# Substitutions in a 66-residue minibinder against a carbohydrate binding domain-containing protein from *Hymenobacter*

Target sequence: MKNLLLPLAAVATLCLAGCGGKTEKDPNTLVETDFETLAGWIPEPQSGTLTTEKAHSGRYAIKVDGNHDYSLTYKVPMGELHDTRVKKIKVSAWTFVSAADAQAALVAAVGNPADPNKPLLWDATDLNHSHTPGKWVEINKVLTVPATASPASTLGVYMWRTGGTKPVYLDDLKVTIAE
Starting binder sequence: QSSSYGPYTESEQKMAEAYRKLGKVRLEMILAVLASGLSEEEKGEKIAEIMAWWLEMAEIIKKAYQ

Here is the predicted structure of the unmutated complex.
Amino acid sequence: MKNLLLPLAAVATLCLAGCGGKTEKDPNTLVETDFETLAGWIPEPQSGTLTTEKAHSGRYAIKVDGNHDYSLTYKVPMGELHDTRVKKIKVSAWTFVSAADAQAALVAAVGNPADPNKPLLWDATDLNHSHTPGKWVEINKVLTVPATASPASTLGVYMWRTGGTKPVYLDDLKVTIAE
Amino acid sequence: QSSSYGPYTESEQKMAEAYRKLGKVRLEMILAVLASGLSEEEKGEKIAEIMAWWLEMAEIIKKAYQ
Repeated sequence: MKNLLLPLAAVATLCLAGCGGKTEKDPNTLVETDFETLAGWIPEPQSGTLTTEKAHSGRYAIKVDGNHDYSLTYKVPMGELHDTRVKKIKVSAWTFVSAADAQAALVAAVGNPADPNKPLLWDATDLNHSHTPGKWVEINKVLTVPATASPASTLGVYMWRTGGTKPVYLDDLKVTIAE
Repeated sequence: QSSSYGPYTESEQKMAEAYRKLGKVRLEMILAVLASGLSEEEKGEKIAEIMAWWLEMAEIIKKAYQ
């Protein structure tokens, strides 16, 4: 599998949690994954950043490291996720920083369908700022989705390596409606 | 109504319905690949093809409602 040259957007995967559509699930949950369902169905070597090296729950998490500046990206149009405009979202996850100089951010973005280079929302939460290496820490943040977001505006979530070469892991990602 | 919170307009609701239908097809295709007898490497390749196809279709839907 030669997936190193694929655009980040082509690697986005939300299919396994049923989080991209109208289901019997909690209507306030937009995205929820422990990566285990993906790991059970997606071959480990082909993802590059889906890993068994460390996990908060089960066997799988996503990572960034010296070989991977960006993790798998979750990217789904807002119109697939909910049938009305969403004002605020809460993004939460568990993170593991493996070394004191390992630095990453959790990025949450709402795309601009008219210009992919000018997102309507782009927020980066520093994963190393508030906790000690070597343990799982839950993070969360409430973000305002601009009223200009349309059904074609994508909700994207990924990790971005901002420093060091040692891994930062993330597991149990959840995005919920906060208002 | 891109400048206010609340329900999607009628045109936006049709776009959202198209995205929901596209999402269901993507899921069904991925589940079929996962349930197949393909090797793990071949499964990864087919899923990557499905995701590329999905991005193309999502772009078509977006352009149809611009």

Every structure and every effect on binding described here is a computed prediction; none of these binders has been made or tested in a laboratory.

## Y19R and E41L

The first round makes two substitutions in the starting design, which serves as the first reference: Y19R in helix 1 and E41L in helix 2. The pair brings a large predicted loss, and the reference stays as it is. In the reference, binder Y19 lies against target P77, E80, P151 and A152, while E41 has no steady contact with the target. With both changes, the model no longer places the binder with confidence, so no new contacts can be read. A likely factor is the loss of the tyrosine's aromatic ring from a surface rich in proline, though E41L changes at the same time and its share is unknown.

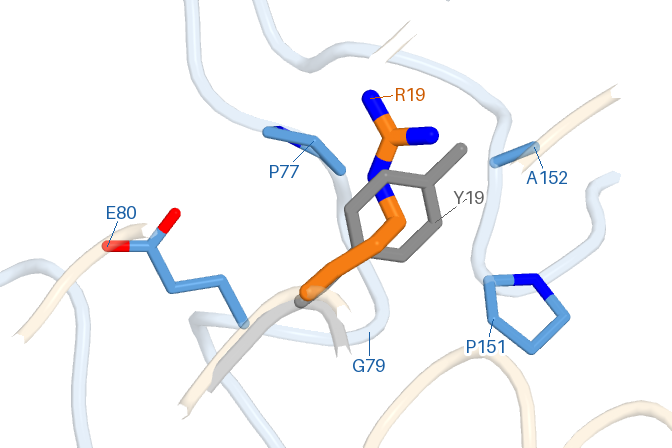
Close-up of Y19R laid onto the earlier design's pose, with the old side chain in gray, the new one in orange and target residues P77, G79, E80, P151 and A152 in blue. Throughout, dashed lines are the polar contacts of just the one model drawn; only those that persist from model to model count as bonds in the text.

## Y5F and R26Q

This round combines Y5F, in the N-terminal loop, with R26Q in helix 1. The variant scores below the reference and is not kept. Binder Y5 starts out packed against target V86, K87, P146 and A147, and its side chain hydrogen-bonds to the backbone of V145 and A147. F5 keeps only the packing on K87 and A147. R26 begins in a salt bridge with target E80; Q26 gives that up and makes only slight contact with A39 and G40. Phenylalanine has no hydroxyl and glutamine has no charge, so both changes remove a polar interaction, which probably contributes to the loss. The two effects cannot be separated, and the binder also shifts, bringing M51 onto target P43.

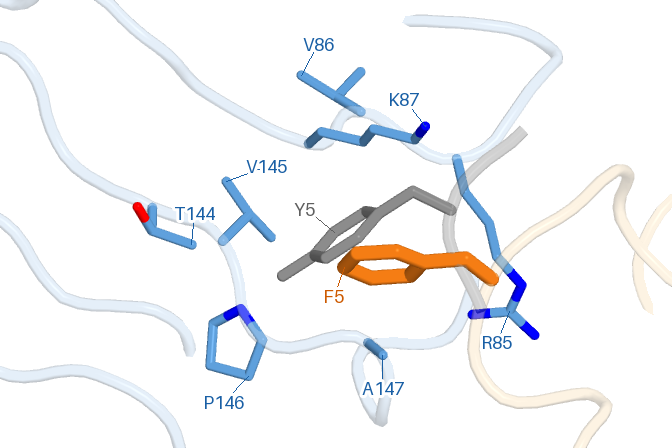
Close-up of Y5F with target residues R85, V86, K87, T144, V145, P146 and A147.

## M51E and W54Y

Both substitutions here, M51E and W54Y, sit in helix 2. Together they are expected to enhance affinity, and the variant becomes the new reference. Position 51 has no steady target contact before or after. At position 54, the tryptophan packs on target K75, V76 and P77, whereas the tyrosine packs on E80 and hydrogen-bonds to it. A plausible reason for the gain is that tyrosine offers a hydroxyl to an acidic residue, which tryptophan cannot do. The exchange is not free of cost: in the shifted pose, the salt bridge between binder R26 and E80 is lost. The binder's I47 now packs on target W41.

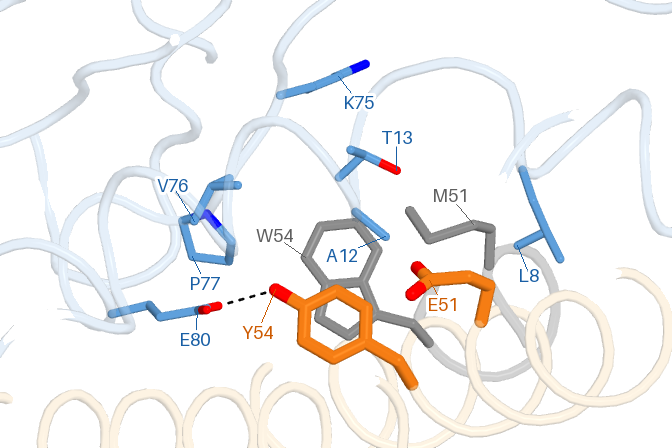
Close-up of W54Y and M51E with target residues L8, A12, T13, K75, V76, P77 and E80.

## S4A and E28A

The next round replaces S4, in the N-terminal loop, and E28, in helix 1, with alanine. The result is superior to the reference by the score, and both alanines are carried forward. The contacts offer little explanation. S4 only grazes target R85 and A147, and A4 has no steady contact. E28 touches nothing steadily, and A28 comes lightly against L14. Removing a charge near a greasy leucine may help, but the pose also shifts, and the reason stays open.

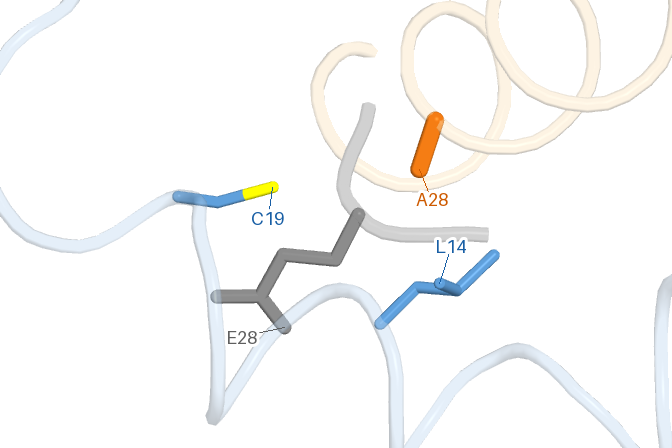
Close-up of E28A with target residues L14 and C19.

## Y5V, Y8H, R20N and E49V

Four substitutions arrive together: Y5V and Y8H in the loop, R20N in helix 1 and E49V in helix 2. The combination is expected to hurt binding badly, and the reference stands. Before the change, Y5 packs on target R85, K87, V145, P146 and A147 and hydrogen-bonds through its side chain to the backbone of V145. Y8 packs on D83, T84, R85 and P151, R20 lies on E80, and E49 has only a passing contact with L4. The variant yields no dependable placement on the target. Two aromatic side chains disappear at once, a likely source of trouble, but four simultaneous changes prevent any one from taking the blame.

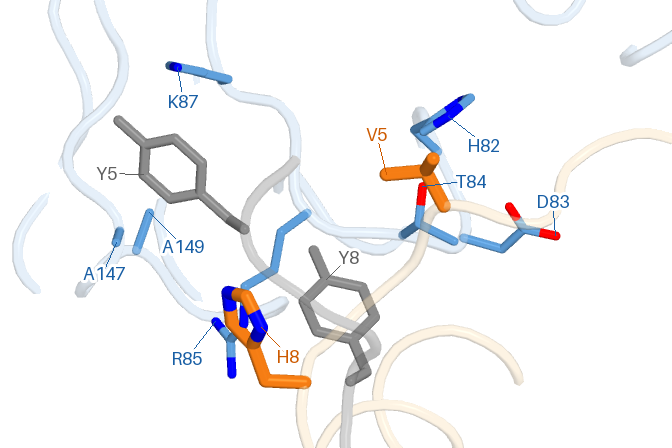
Close-up of Y5V and Y8H laid onto the earlier design's pose, with target residues H82, D83, T84, R85, K87, A147 and A149.

## Y5M and A28G

Position 5 changes again, now as Y5M, alongside A28G in helix 1. A predicted loss follows, and neither substitution is adopted. M5 retains packing on target A147 but loses R85, K87, V145 and P146, together with the side-chain hydrogen bond to the backbone of V145. G28 gives up the light touch on L14. Methionine is greasy and flexible but has no hydroxyl, which may be why it fails to replace tyrosine here. Glycine also tends to loosen a helix, so A28G may share in the loss.

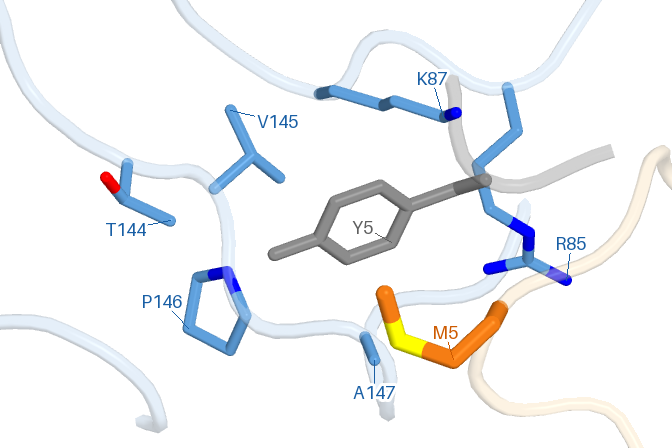
Close-up of Y5M with target residues R85, K87, T144, V145, P146 and A147.

## E12K and K24Y

Helix 1 takes both substitutions in this round, E12K and K24Y. The variant scores far below the reference, which is retained. Binder E12 forms a salt bridge with target R85 and packs on P151; K24 has no steady contact. After the changes, the model finds no trustworthy binding arrangement. Lysine places a positive charge where a negative one had faced an arginine, so repulsion is a reasonable inference. K24Y was not tested apart from it.

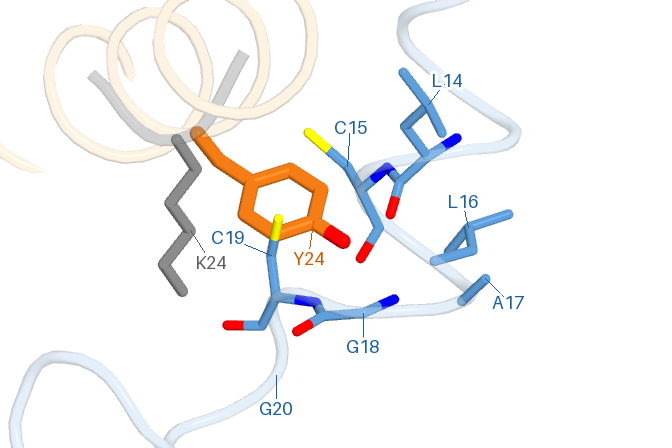
Close-up of K24Y laid onto the earlier design's pose, with target residues L14, C15, L16, A17, G18, C19 and G20.

## A4Y, E12L, A16T and Y54F

This round combines A4Y in the loop, E12L and A16T in helix 1, and Y54F in helix 2. The four together are expected to reduce affinity sharply, and the reference does not change. The binder moves to a different part of the target: L12 packs on W122, T16 on W160 and F54 on D126, while Y4 just brushes T73. Gone are the E12 salt bridge with R85, the packing of A16 on G79 and P151, and the Y54 hydrogen bond to E80. Losing the partners of both R85 and E80 may release the binder from its original site, although the separate contributions remain unknown.

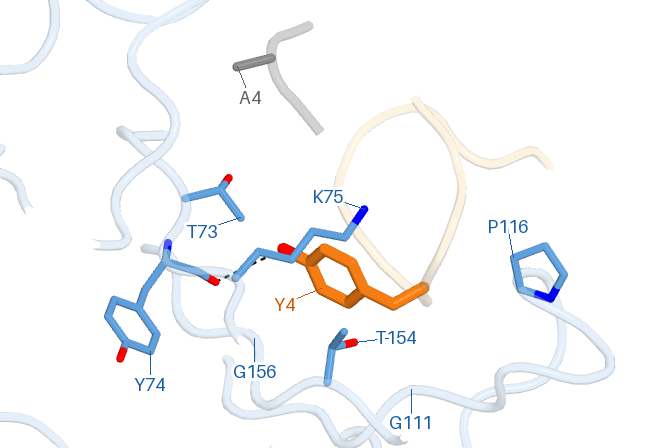
Close-up of A4Y, with the old binder laid onto the new pose, and target residues T73, Y74, K75, G111, P116, T154 and G156.

## Y8H, R20E, L34T and K62N

Y8H returns, joined by R20E and L34T in helix 1 and K62N in helix 2. Once more there is a large predicted loss, and none of the four is kept. In the reference, Y8 packs on target D83, T84, R85 and P151, R20 on E80, and K62 on P113 and A152; L34 only skims W41. No reliable pose emerges for the variant. Placing glutamate at position 20, opposite the acidic E80, probably introduces repulsion, but the loss of Y8 could matter as much.

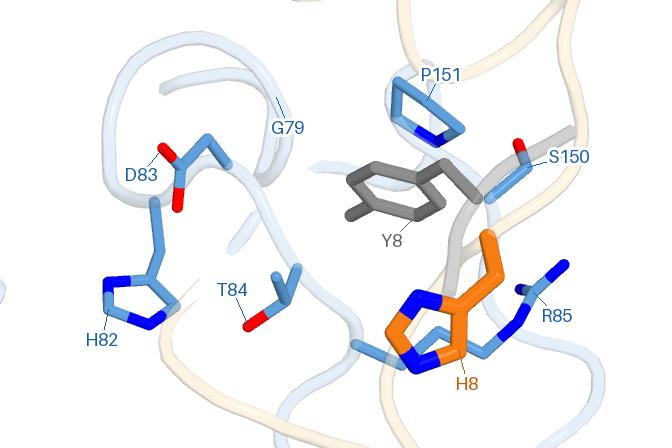
Close-up of Y8H laid onto the earlier design's pose, with target residues G79, H82, D83, T84, R85, S150 and P151.

## L27N and L34K

Two leucines of helix 1 become polar through L27N and L34K. The pair scores above the reference and replaces it. The direct contacts are modest: N27 lightly touches target A39, and K34 comes near E36 and T37, where L34 had brushed W41. Lysine's positive charge close to the acidic E36 is a plausible benefit. The shifted pose also restores the R26 salt bridge with E80, adds packing of R26 on A39, and re-forms the backbone-to-backbone hydrogen bond between binder G6 and target R85. How much each substitution contributes is unresolved.

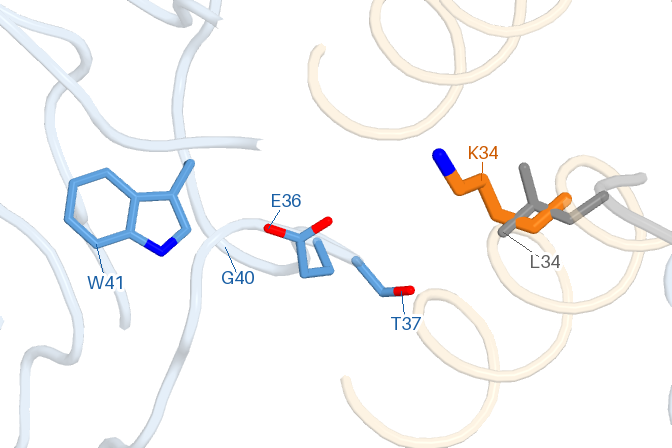
Close-up of L34K with target residues E36, T37, G40 and W41.

## M29P and I30A

Neighbouring positions in helix 1 change here, M29P and I30A. The outcome is far inferior to the reference by the score, so both are dropped. M29 has no steady contact before or after its replacement, while I30 loses its packing on target A39. Further away, R26 also leaves A39, and E51 loses both its packing on G40 and its side-chain hydrogen bond to that residue's backbone. Proline commonly disrupts a helix, which could explain such distant losses, though the smaller side chain at position 30 may add to them.

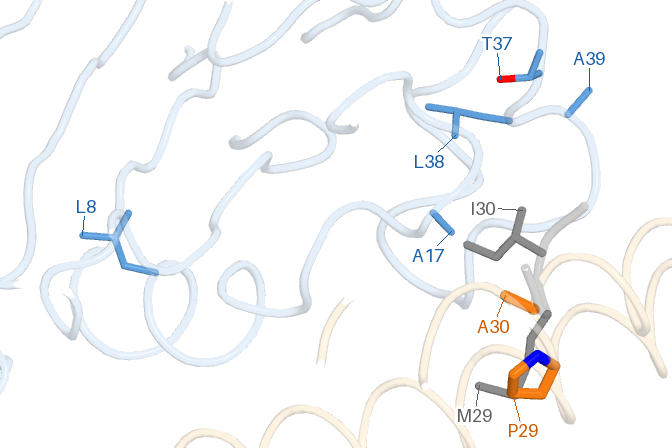
Close-up of I30A and M29P with target residues L8, A17, T37, L38 and A39.

## M29L and K62R

This round pairs M29L in helix 1 with K62R in helix 2. No real change in binding is predicted, and the reference remains. L29 gains packing on target V11. K62 packs on P113 and A152 and hydrogen-bonds through its side chain to the backbone of P113; R62 loses that bond but packs on P113, A114 and A152. Arginine is also long and positively charged, which may be why it substitutes well.

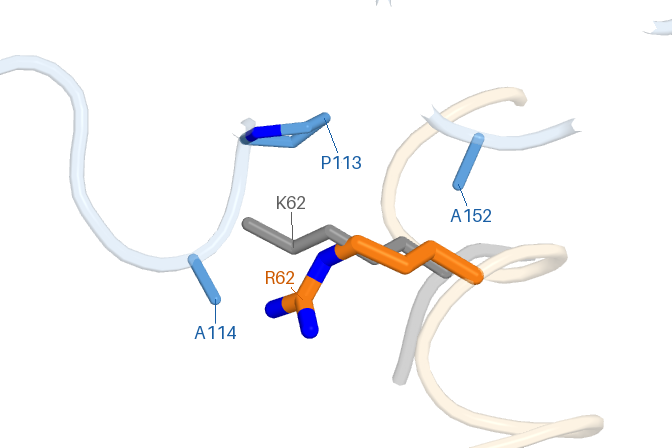
Close-up of K62R with target residues P113, A114 and A152.

## A4I, M29L, A32E and I47W

Four substitutions enter together: A4I in the loop, M29L and A32E in helix 1, and I47W in helix 2. A predicted gain results, and all four are carried into the new reference. The broadest new contact is at position 47. I47 had no steady contact, whereas W47 packs on target L38, W41, P43 and L72 and hydrogen-bonds through its side chain to the backbone of L38 and W41. L29 packs on P7 and V11, I4 lightly touches several residues including V86 and I177, and E32 grazes A10. A large aromatic side chain suits the greasy patch around W41 and P43, a likely though unisolated source of the gain.

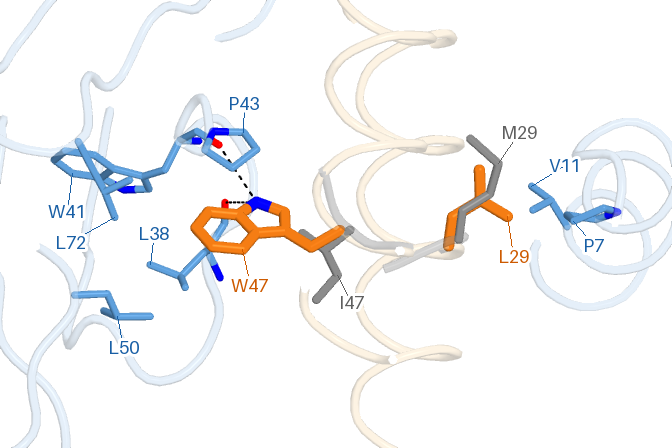
Close-up of I47W and M29L with target residues P7, V11, L38, W41, P43, L50 and L72.

## W47I and E51M

Helix 2 is altered at two places, W47I and E51M. The variant is expected to bind less well than the reference, which is kept. I47 merely brushes target P43, losing the wide contact and the backbone hydrogen bonds of W47. E51 had packed on G40, W41 and P43 and hydrogen-bonded through its side chain to the backbone of G40; M51 packs only on P43. Both replacements lack the polar groups that made those bonds, a probable reason for the loss, but the two effects remain entangled.

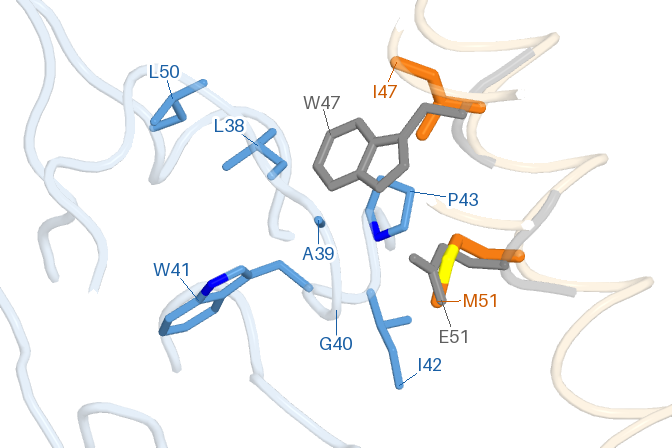
Close-up of E51M and W47I with target residues L38, A39, G40, W41, I42, P43 and L50.

## I4V and K62H

The last round joins I4V in the loop with K62H in helix 2. It scores level with the reference, and neither substitution is adopted. V4 keeps the light contacts with target T84, R85, V86, K87 and I177, losing only H82. H62 still packs on P113 and A152 but no longer hydrogen-bonds to the backbone of P113. The small difference in size between isoleucine and valine fits the flat result.

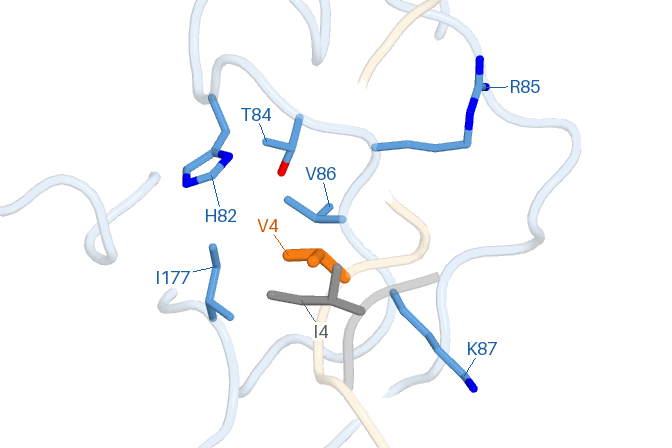
Close-up of I4V with target residues H82, T84, R85, V86, K87 and I177.

## E12R and L29VThis round, and not the I4V and K62H round as stated above, is the final one; it places E12R and L29V in helix 1. The predicted loss is large, and the reference is unchanged. E12 forms a salt bridge with target R85 and packs on P151, while L29 packs on P7 and V11. The variant gives no confident placement. Arginine facing arginine should repel, a likely cause, though the shorter valine may also cost some contact.

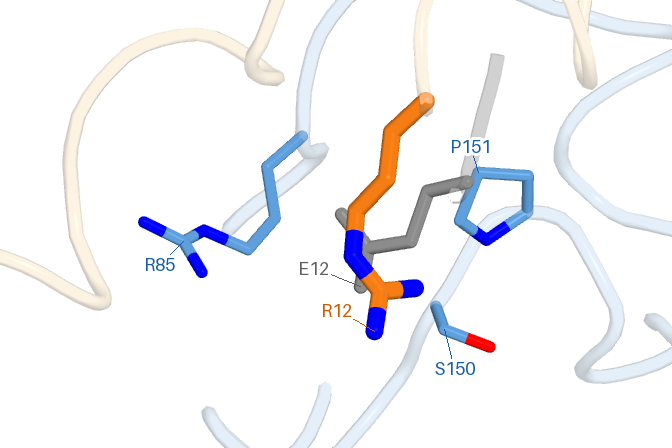
Close-up of E12R with target residues R85, S150 and P151.

## The overall best design

The best design is the reference formed by A4I, M29L, A32E and I47W, together with the earlier M51E, W54Y, E28A, L27N and L34K. It scores far above the starting design.

Final binder sequence: QSSIYGPYTESEQKMAEAYRKLGKVRNALILEVKASGLSEEEKGEKWAEIEAWYLEMAEIIKKAYQ

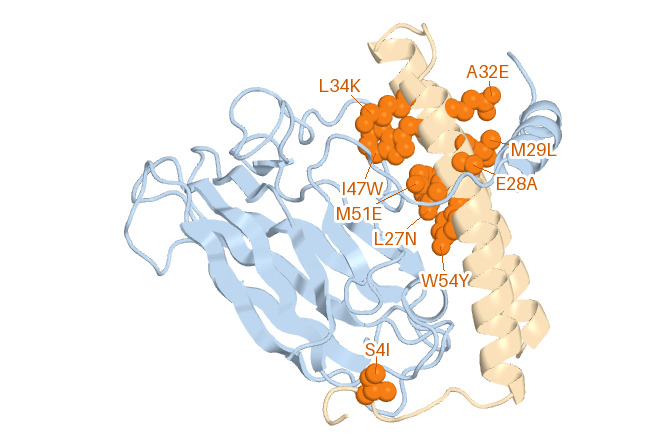
The whole final complex, with the target in pale blue, the binder in pale orange and the side chains that differ from the start shown as orange spheres.

## What this target wants from a binder

The predictions favor tyrosine at binder positions 5, 8 and 19, which face the target's loops around R85, P146 and P151. Every replacement tried there scores lower, but always alongside other changes. At position 5, phenylalanine, methionine and valine all fall short, which suggests that both the ring and the hydroxyl matter.

Charge should complement the target. An acid at position 12 suits R85, and lysine, arginine and leucine there all accompany large losses. Positive residues at 20 and 26 suit E80, with the same caution about combined changes. Position 62 is more tolerant: arginine and histidine both hold level in their pairings, while asparagine appears only in a heavily altered variant that fails.

In helix 2, the predictions favor tryptophan at 47 against L38, W41, P43 and L72, glutamate at 51 near the backbone of G40, and tyrosine at 54 beside E80. In helix 1, leucine at 29 and isoleucine at 30 supply greasy contacts with P7, V11 and A39, and lysine at 34 sits well near E36 and T37. Position 4 accepts isoleucine or valine about equally.

The features to avoid are positive charge facing R85, negative charge facing E80, proline within helix 1, and the loss of several anchoring side chains at once. The roles of N27, A28 and E32 remain unsettled, since their contacts are slight and none was tested alone.